Redesigning a minibinder against a VapC family toxin

The target sequence, from a type II toxin-antitoxin system VapC family toxin of a Candidatus Aenigmatarchaeota archaeon, is: MKRKKLQKILRKFQRLPSHVMDTNILIEALKDTKLGNICSDYLNRIGYKYRGFLCSSVLGEFLLHVLKDIKEPEERRFMLEFIDKISRKTKCGYSSLKYESFHIVDKIKEIDSRIEDMDAIHLANCIQDKANVFVTLDEKLVSNTRLEKEFSIKILHPEKL

The starting minibinder, 63 residues long, is: MTLPSEGRQFIDRLAREAGDDPELREFVSRLAAAVEEYAENGDDPDLDELEAIFERVLDEMDQ

Co-folded model of the target and the binder:
Amino acid sequence: MKRKKLQKILRKFQRLPSHVMDTNILIEALKDTKLGNICSDYLNRIGYKYRGFLCSSVLGEFLLHVLKDIKEPEERRFMLEFIDKISRKTKCGYSSLKYESFHIVDKIKEIDSRIEDMDAIHLANCIQDKANVFVTLDEKLVSNTRLEKEFSIKILHPEKL
Amino acid sequence: MTLPSEGRQFIDRLAREAGDDPELREFVSRLAAAVEEYAENGDDPDLDELEAIFERVLDEMDQ
Repeated sequence: MKRKKLQKILRKFQRLPSHVMDTNILIEALKDTKLGNICSDYLNRIGYKYRGFLCSSVLGEFLLHVLKDIKEPEERRFMLEFIDKISRKTKCGYSSLKYESFHIVDKIKEIDSRIEDMDAIHLANCIQDKANVFVTLDEKLVSNTRLEKEFSIKILHPEKL
Repeated sequence: MTLPSEGRQFIDRLAREAGDDPELREFVSRLAAAVEEYAENGDDPDLDELEAIFERVLDEMDQ
């Protein structure tokens, strides 16, 4: 048995930073664009460069997008298969925002009133779980110094990862 | 509803690294089964719990 090698792999995994992903990463990863490729490549590194998580609020927002904005049945099926793959198969863990943590949403919006409600909920979940990084394409959030300092978190665009 | 966990991310990584090595594939299989058994009693294991399960499976296979 290769005990020491297996133990080394586990310790390396345990030291990986934890990332929570915004909905826009998932949506963009499905597009045949340069940004889409950046997001897709980022998702492929789950388990290798970082430990990845999805909030249940992100899953809900993604499913609402499919319901409201995606009219073609074949495209809907593809998107549902994609999110099912991400959520079930090995790439991401899920987390839910607890009632006790809703005050974090209020504090985020107090610090920066430009932040949309769903983004505040996603970020509050990240903070609740003490994740190291929130990953997003939203320019209002990326490298937001006030939020990063207040909550001791990094908010990064996937091209920086 | 039980969400995917870090343990499942780790098992996926190990499965890919195991390739065709039969001893590593057996370890991955036993580890996956142990994590599933743990999750039947509640939530997936955290990192400390995962390490305990990992070491137990290693000890069992070294017998």

The site has two neighboring parts. The target's N-terminal helix presents hydrophobic L6, I9, L10 and F13, bordered by basic K2, R3, K5 and K12, and the binder's three helices gather along it. Beside it lie target strands and loops carrying Y48, R51, G52, F53, K91 and Y94, which meet the binder's N-terminal loop and first helix. All structures here are computed rather than measured, so every effect on binding is a prediction.

With Q9N, the binder is predicted to hold the target less tightly than the starting design does. Binder Q9, in the first helix, touches target F13, I46, G52 and K91 and hydrogen bonds to the backbone of G52. Asparagine, one methylene shorter, engages only target K91, which suggests that the amide needs the longer reach. Glutamine stays.

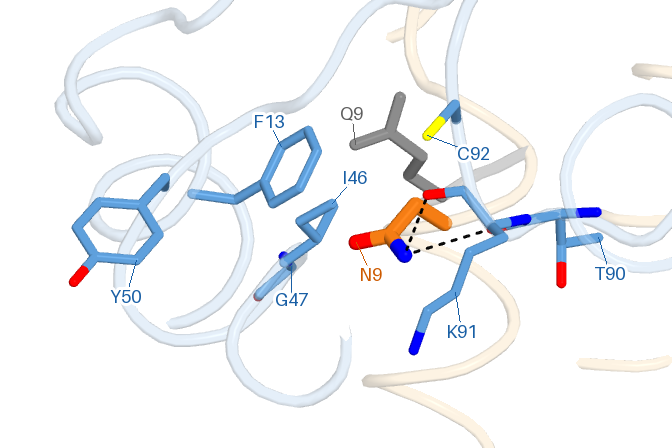
Binder mutation Q9N, with the old side chain in gray, the new one in orange, and target residues including F13, I46 and K91 in blue. Dashes in these pictures mark polar contacts in a single prediction; a bond that most other predictions lack is treated as absent in the text.

After R16E, the binder is expected to show about the same affinity as before. In the first helix, arginine rests against target Y48, whereas glutamate hydrogen bonds to it. One contact seems to compensate for the other despite the reversed charge, and the mutation is not kept.

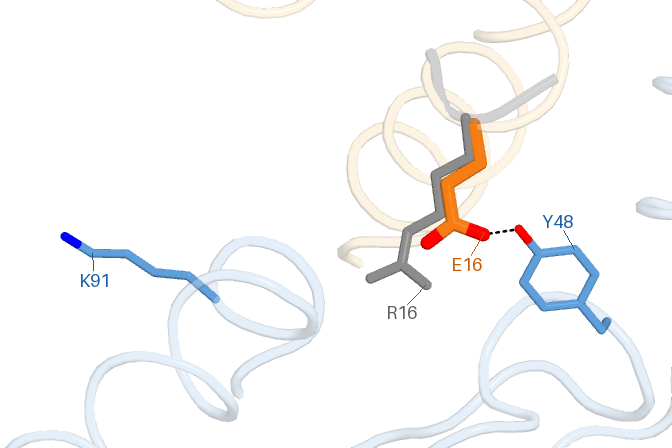
Binder mutation R16E beside target Y48 and K91.

The predicted effect of E6R on binding is strongly negative. E6, in the binder's N-terminal loop, lies against target F13, R51 and F53 and forms a salt bridge with R51. The mutant cannot be placed reliably on the target, so its contacts are unknown, but repulsion between the two arginines is a plausible cause. The starting design stands.

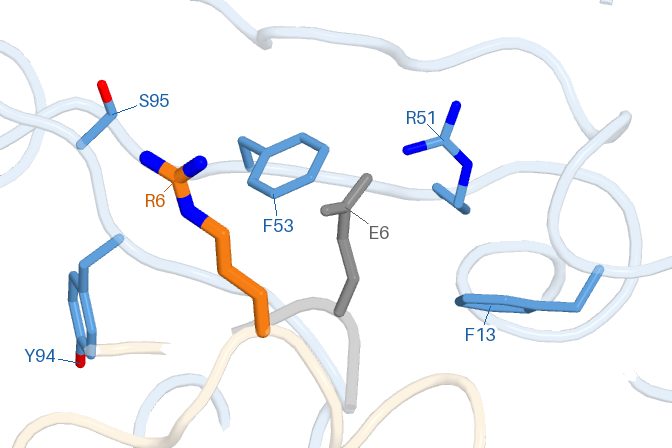
Binder mutation E6R with target F13, R51 and F53.

With F54M in place, the modeled binder underperforms the best design so far. The ring of binder F54, in the third helix, covers target L6, Q7 and L10. Methionine keeps the leucines but loses Q7, and binder E51 loses its hydrogen bond to target Q14. A flexible chain probably fills this space less well, so phenylalanine remains.

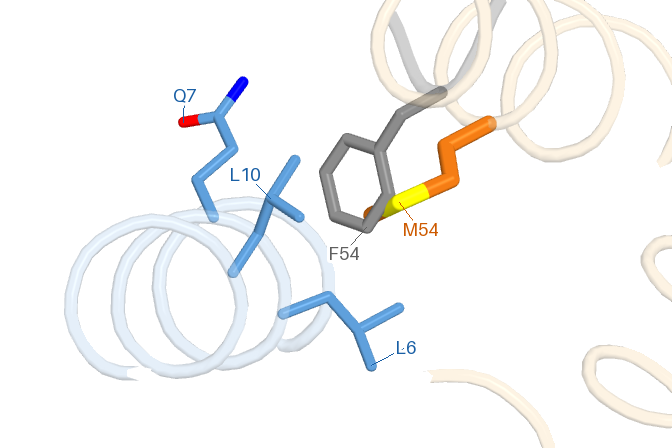
Binder mutation F54M with target L6, Q7 and L10.

When R13F is introduced, predicted binding improves. Binder R13, in the first helix, touches target Y48 and hydrogen bonds to the backbone of G47, but sits near the like charge of target K12. Phenylalanine instead settles against target I9, K12, F13 and L16, and binder E17 gains a salt bridge with K12. Relief of repulsion and burial of hydrophobic surface probably both contribute. R13F is carried forward.

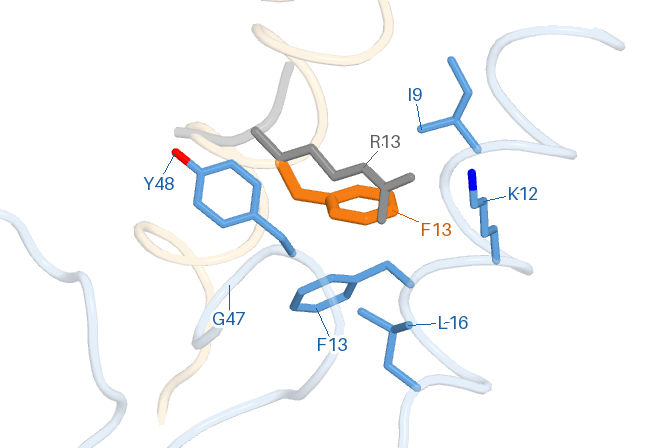
Binder mutation R13F among target I9, K12, F13, L16 and Y48.

With L3F, the modeled binder appears to bind less tightly than the R13F design. Binder L3, in the N-terminal loop, has no stable target contact in that design, while phenylalanine reaches target M21, I46, G52, F53 and L54. However, binder P4 loses its packing against target Y94, as does binder Q9 against target K91. Accommodating the ring may disturb its neighbors, and the mutant is set aside.

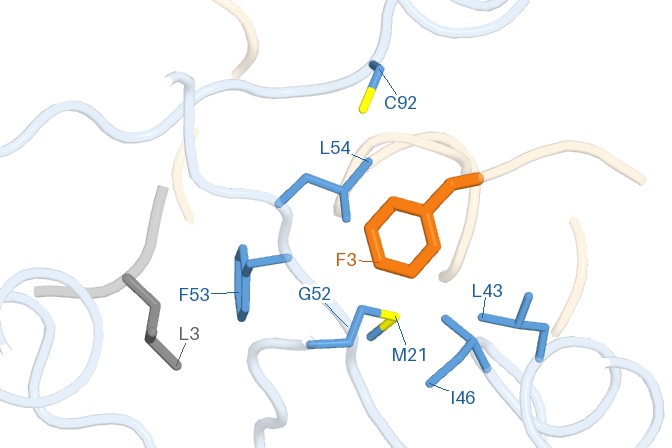
Binder mutation L3F, with the old binder superimposed on the new pose, near target M21, I46, F53 and L54.

After D12E, computed affinity is on a par with the best design so far. This first-helix aspartate only grazes target K89 and T90, and the longer glutamate only grazes T90. Neither acid seems to contribute much, and aspartate is retained.

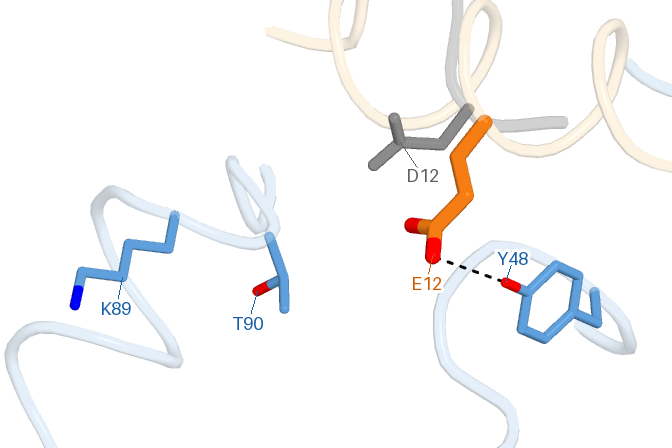
Binder mutation D12E near target Y48, K89 and T90.

The predicted effect of D62S is neutral. Binder D62, at the end of the third helix, touches target M1 and forms a salt bridge with R3, whereas serine hardly reaches either. The bridge may be dispensable because binder E55 and D59 also pair with target R3. The mutation is not adopted.

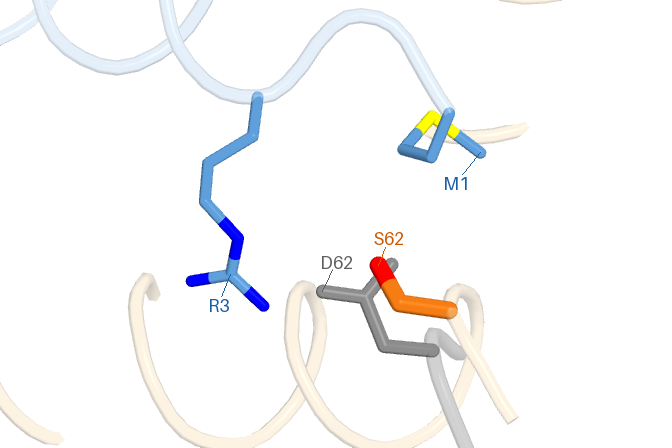
Binder mutation D62S beside target M1 and R3.

With L3K in place, the binder is predicted to outperform the best design so far. Like leucine, lysine makes no lasting target contact, so its own contacts do not explain the gain. Nearby, binder P4 moves from target Y94 to D129, and binder S5 gains a backbone-to-backbone hydrogen bond with target Y94. A side chain suited to solvent may let the loop settle differently. L3K joins R13F.

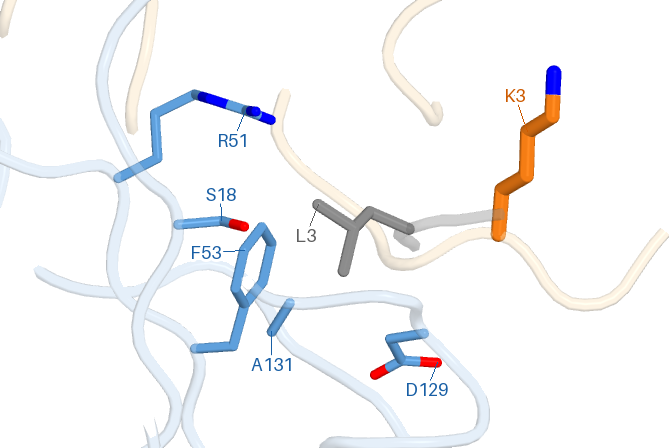
Binder mutation L3K with target R51, F53 and D129.

When F13M is introduced into the L3K/R13F binder, predicted binding is greatly weakened. Methionine still touches target K12 and F13 but loses I9 and L16, and the loop's new contacts with target Y94 and D129 disappear. Hydrophobicity alone seems insufficient where a broad ring can span the patch. Phenylalanine is kept.

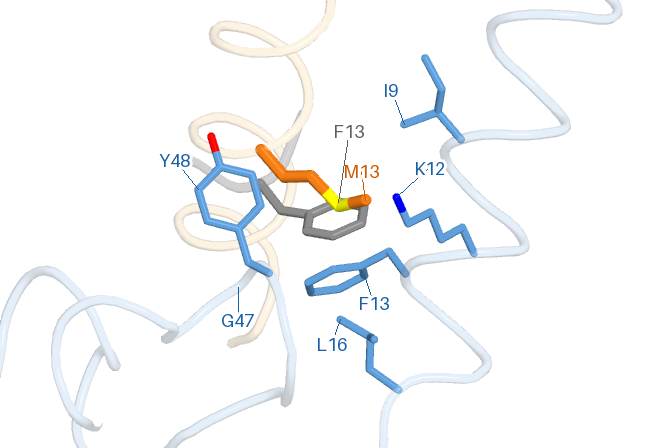
Binder mutation F13M among target I9, K12, F13 and L16.

With F54I, the binder is expected to bind less tightly. Where phenylalanine covers target L6, Q7 and L10, isoleucine merely brushes L6, and binder L24 loses contact with target K2 and L6. The shorter, branched side chain apparently cannot reach across, and new contacts elsewhere do not make up the difference. The mutant is discarded.

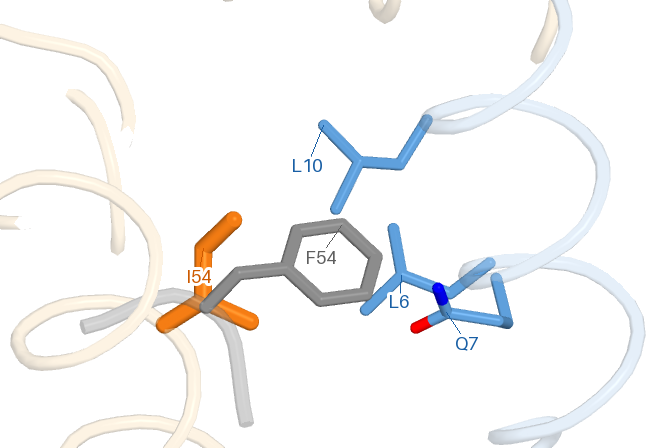
Binder mutation F54I with target L6, Q7 and L10.

After F13R, the binder shows a large loss in predicted affinity. The restored arginine returns to target G47 and Y48, abandoning the ring's contacts with target I9, K12, F13 and L16. The salt bridge from binder E17 to target K12 also breaks. This reversion supports the earlier reading of position 13, and L3K/R13F remains the best design so far.

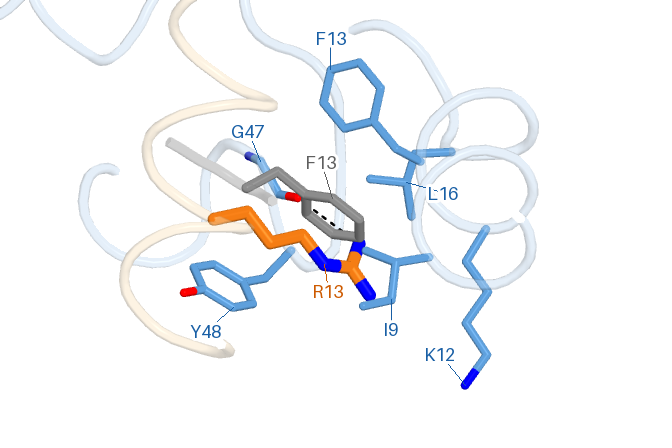
Binder mutation F13R with target K12, F13, G47 and Y48.

The computed effect of E6L on binding is negative. Leucine preserves glutamate's packing against target R51 and F53 and adds target F13, but cannot form the salt bridge with R51. The extra nonpolar contact apparently does not repay that loss, so the mutation is dropped.

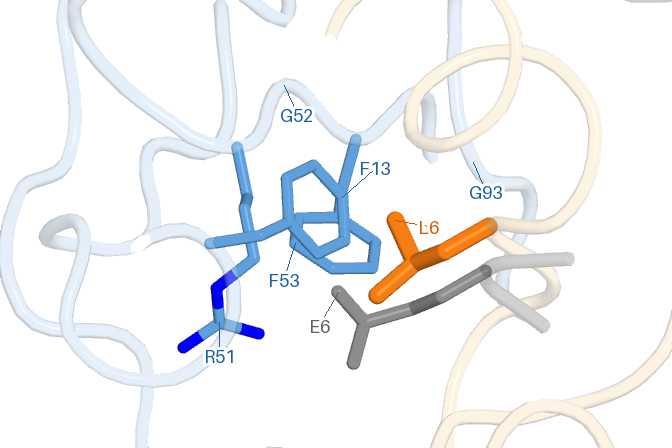
Binder mutation E6L beside target F13, R51 and F53.

With S5A in place, the binder is predicted to match the best design so far. Alanine keeps this loop residue's backbone hydrogen bond to target Y94 and adds packing against it. A bond between main chains needs no serine hydroxyl, which probably explains the tolerance. Serine stays.

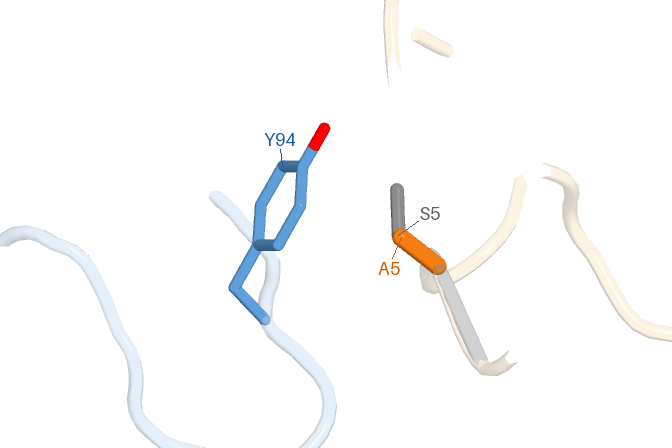
Binder mutation S5A beside target Y94.

When E6Y is introduced, modeled binding improves. Tyrosine replaces the salt bridge to target R51 with a hydrogen bond, and lies against target F13, R51 and G52 while giving up F53. Binder S5 and E23 also gain hydrogen bonds to the target backbone. Tyrosine seems to combine the nonpolar contact that leucine offers with the polar link to R51 that leucine lacks. E6Y is carried forward.

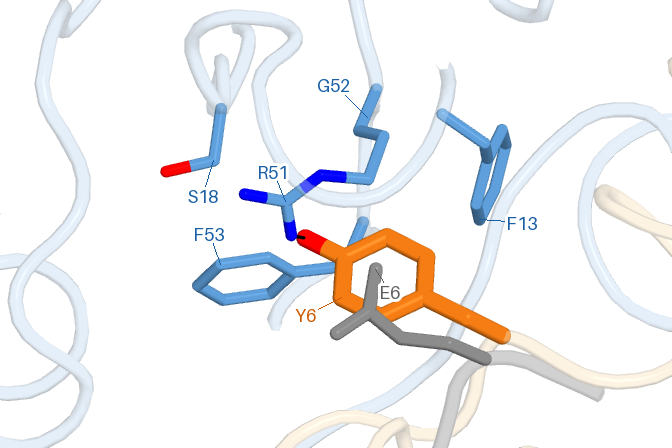
Binder mutation E6Y with target F13, R51, G52 and F53.

With F54N, the binder is predicted to bind far less tightly than L3K/E6Y/R13F. Asparagine gives up the ring's packing against target L6, Q7 and L10, leaving only a glancing contact with L10, and binder E23 and L24 lose contacts at the target's N-terminus. Being both small and polar, it probably suits this hydrophobic surface poorly. The mutation is rejected.

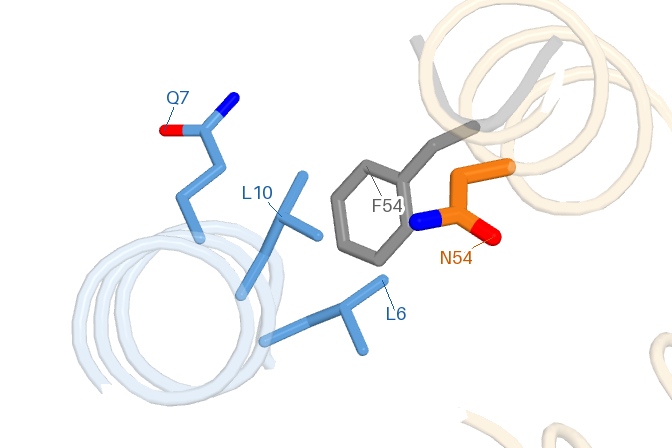
Binder mutation F54N with target L6, Q7 and L10.

The best design overall is L3K/E6Y/R13F, which has a confidently modeled interface and is predicted to bind far better than the starting design. Its sequence is: MTKPSYGRQFIDFLAREAGDDPELREFVSRLAAAVEEYAENGDDPDLDELEAIFERVLDEMDQ

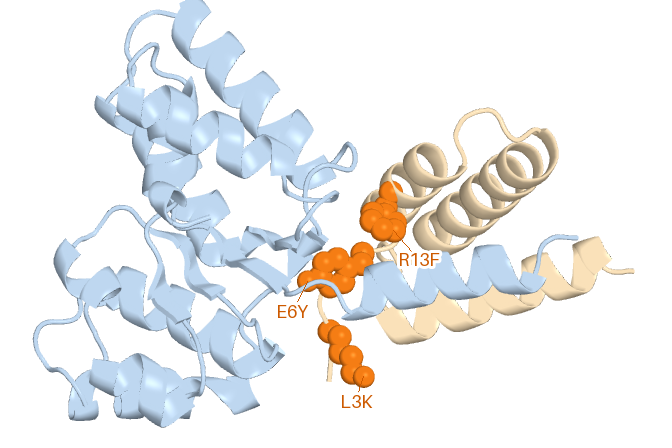
The whole final complex, with the target in pale blue, the binder in pale orange and the side chains changed by L3K/E6Y/R13F as orange spheres.

The predictions favor a binder that covers the hydrophobic face of the target's N-terminal helix with aromatic rings. Phenylalanine at binder position 13 spans target I9, K12, F13 and L16, and phenylalanine at position 54 spans target L6, Q7 and L10. Methionine falls short at both, as do arginine at 13 and isoleucine or asparagine at 54.

At the adjoining strands, the predictions favor packing combined with polar bonding. Binder position 6 does best with tyrosine, followed by glutamate, both of which bond to target R51, while leucine and especially arginine are disfavored. Position 9 prefers glutamine, which reaches the backbone of target G52, to the shorter asparagine. At position 3, a free lysine is favored over leucine, and a phenylalanine pressed into the target is best avoided. Binder positions 5, 12, 16 and 62 each tolerate the one substitution tried, with no predicted gain, so the first priorities are the rings at 13 and 54 and a partner for target R51 at 6.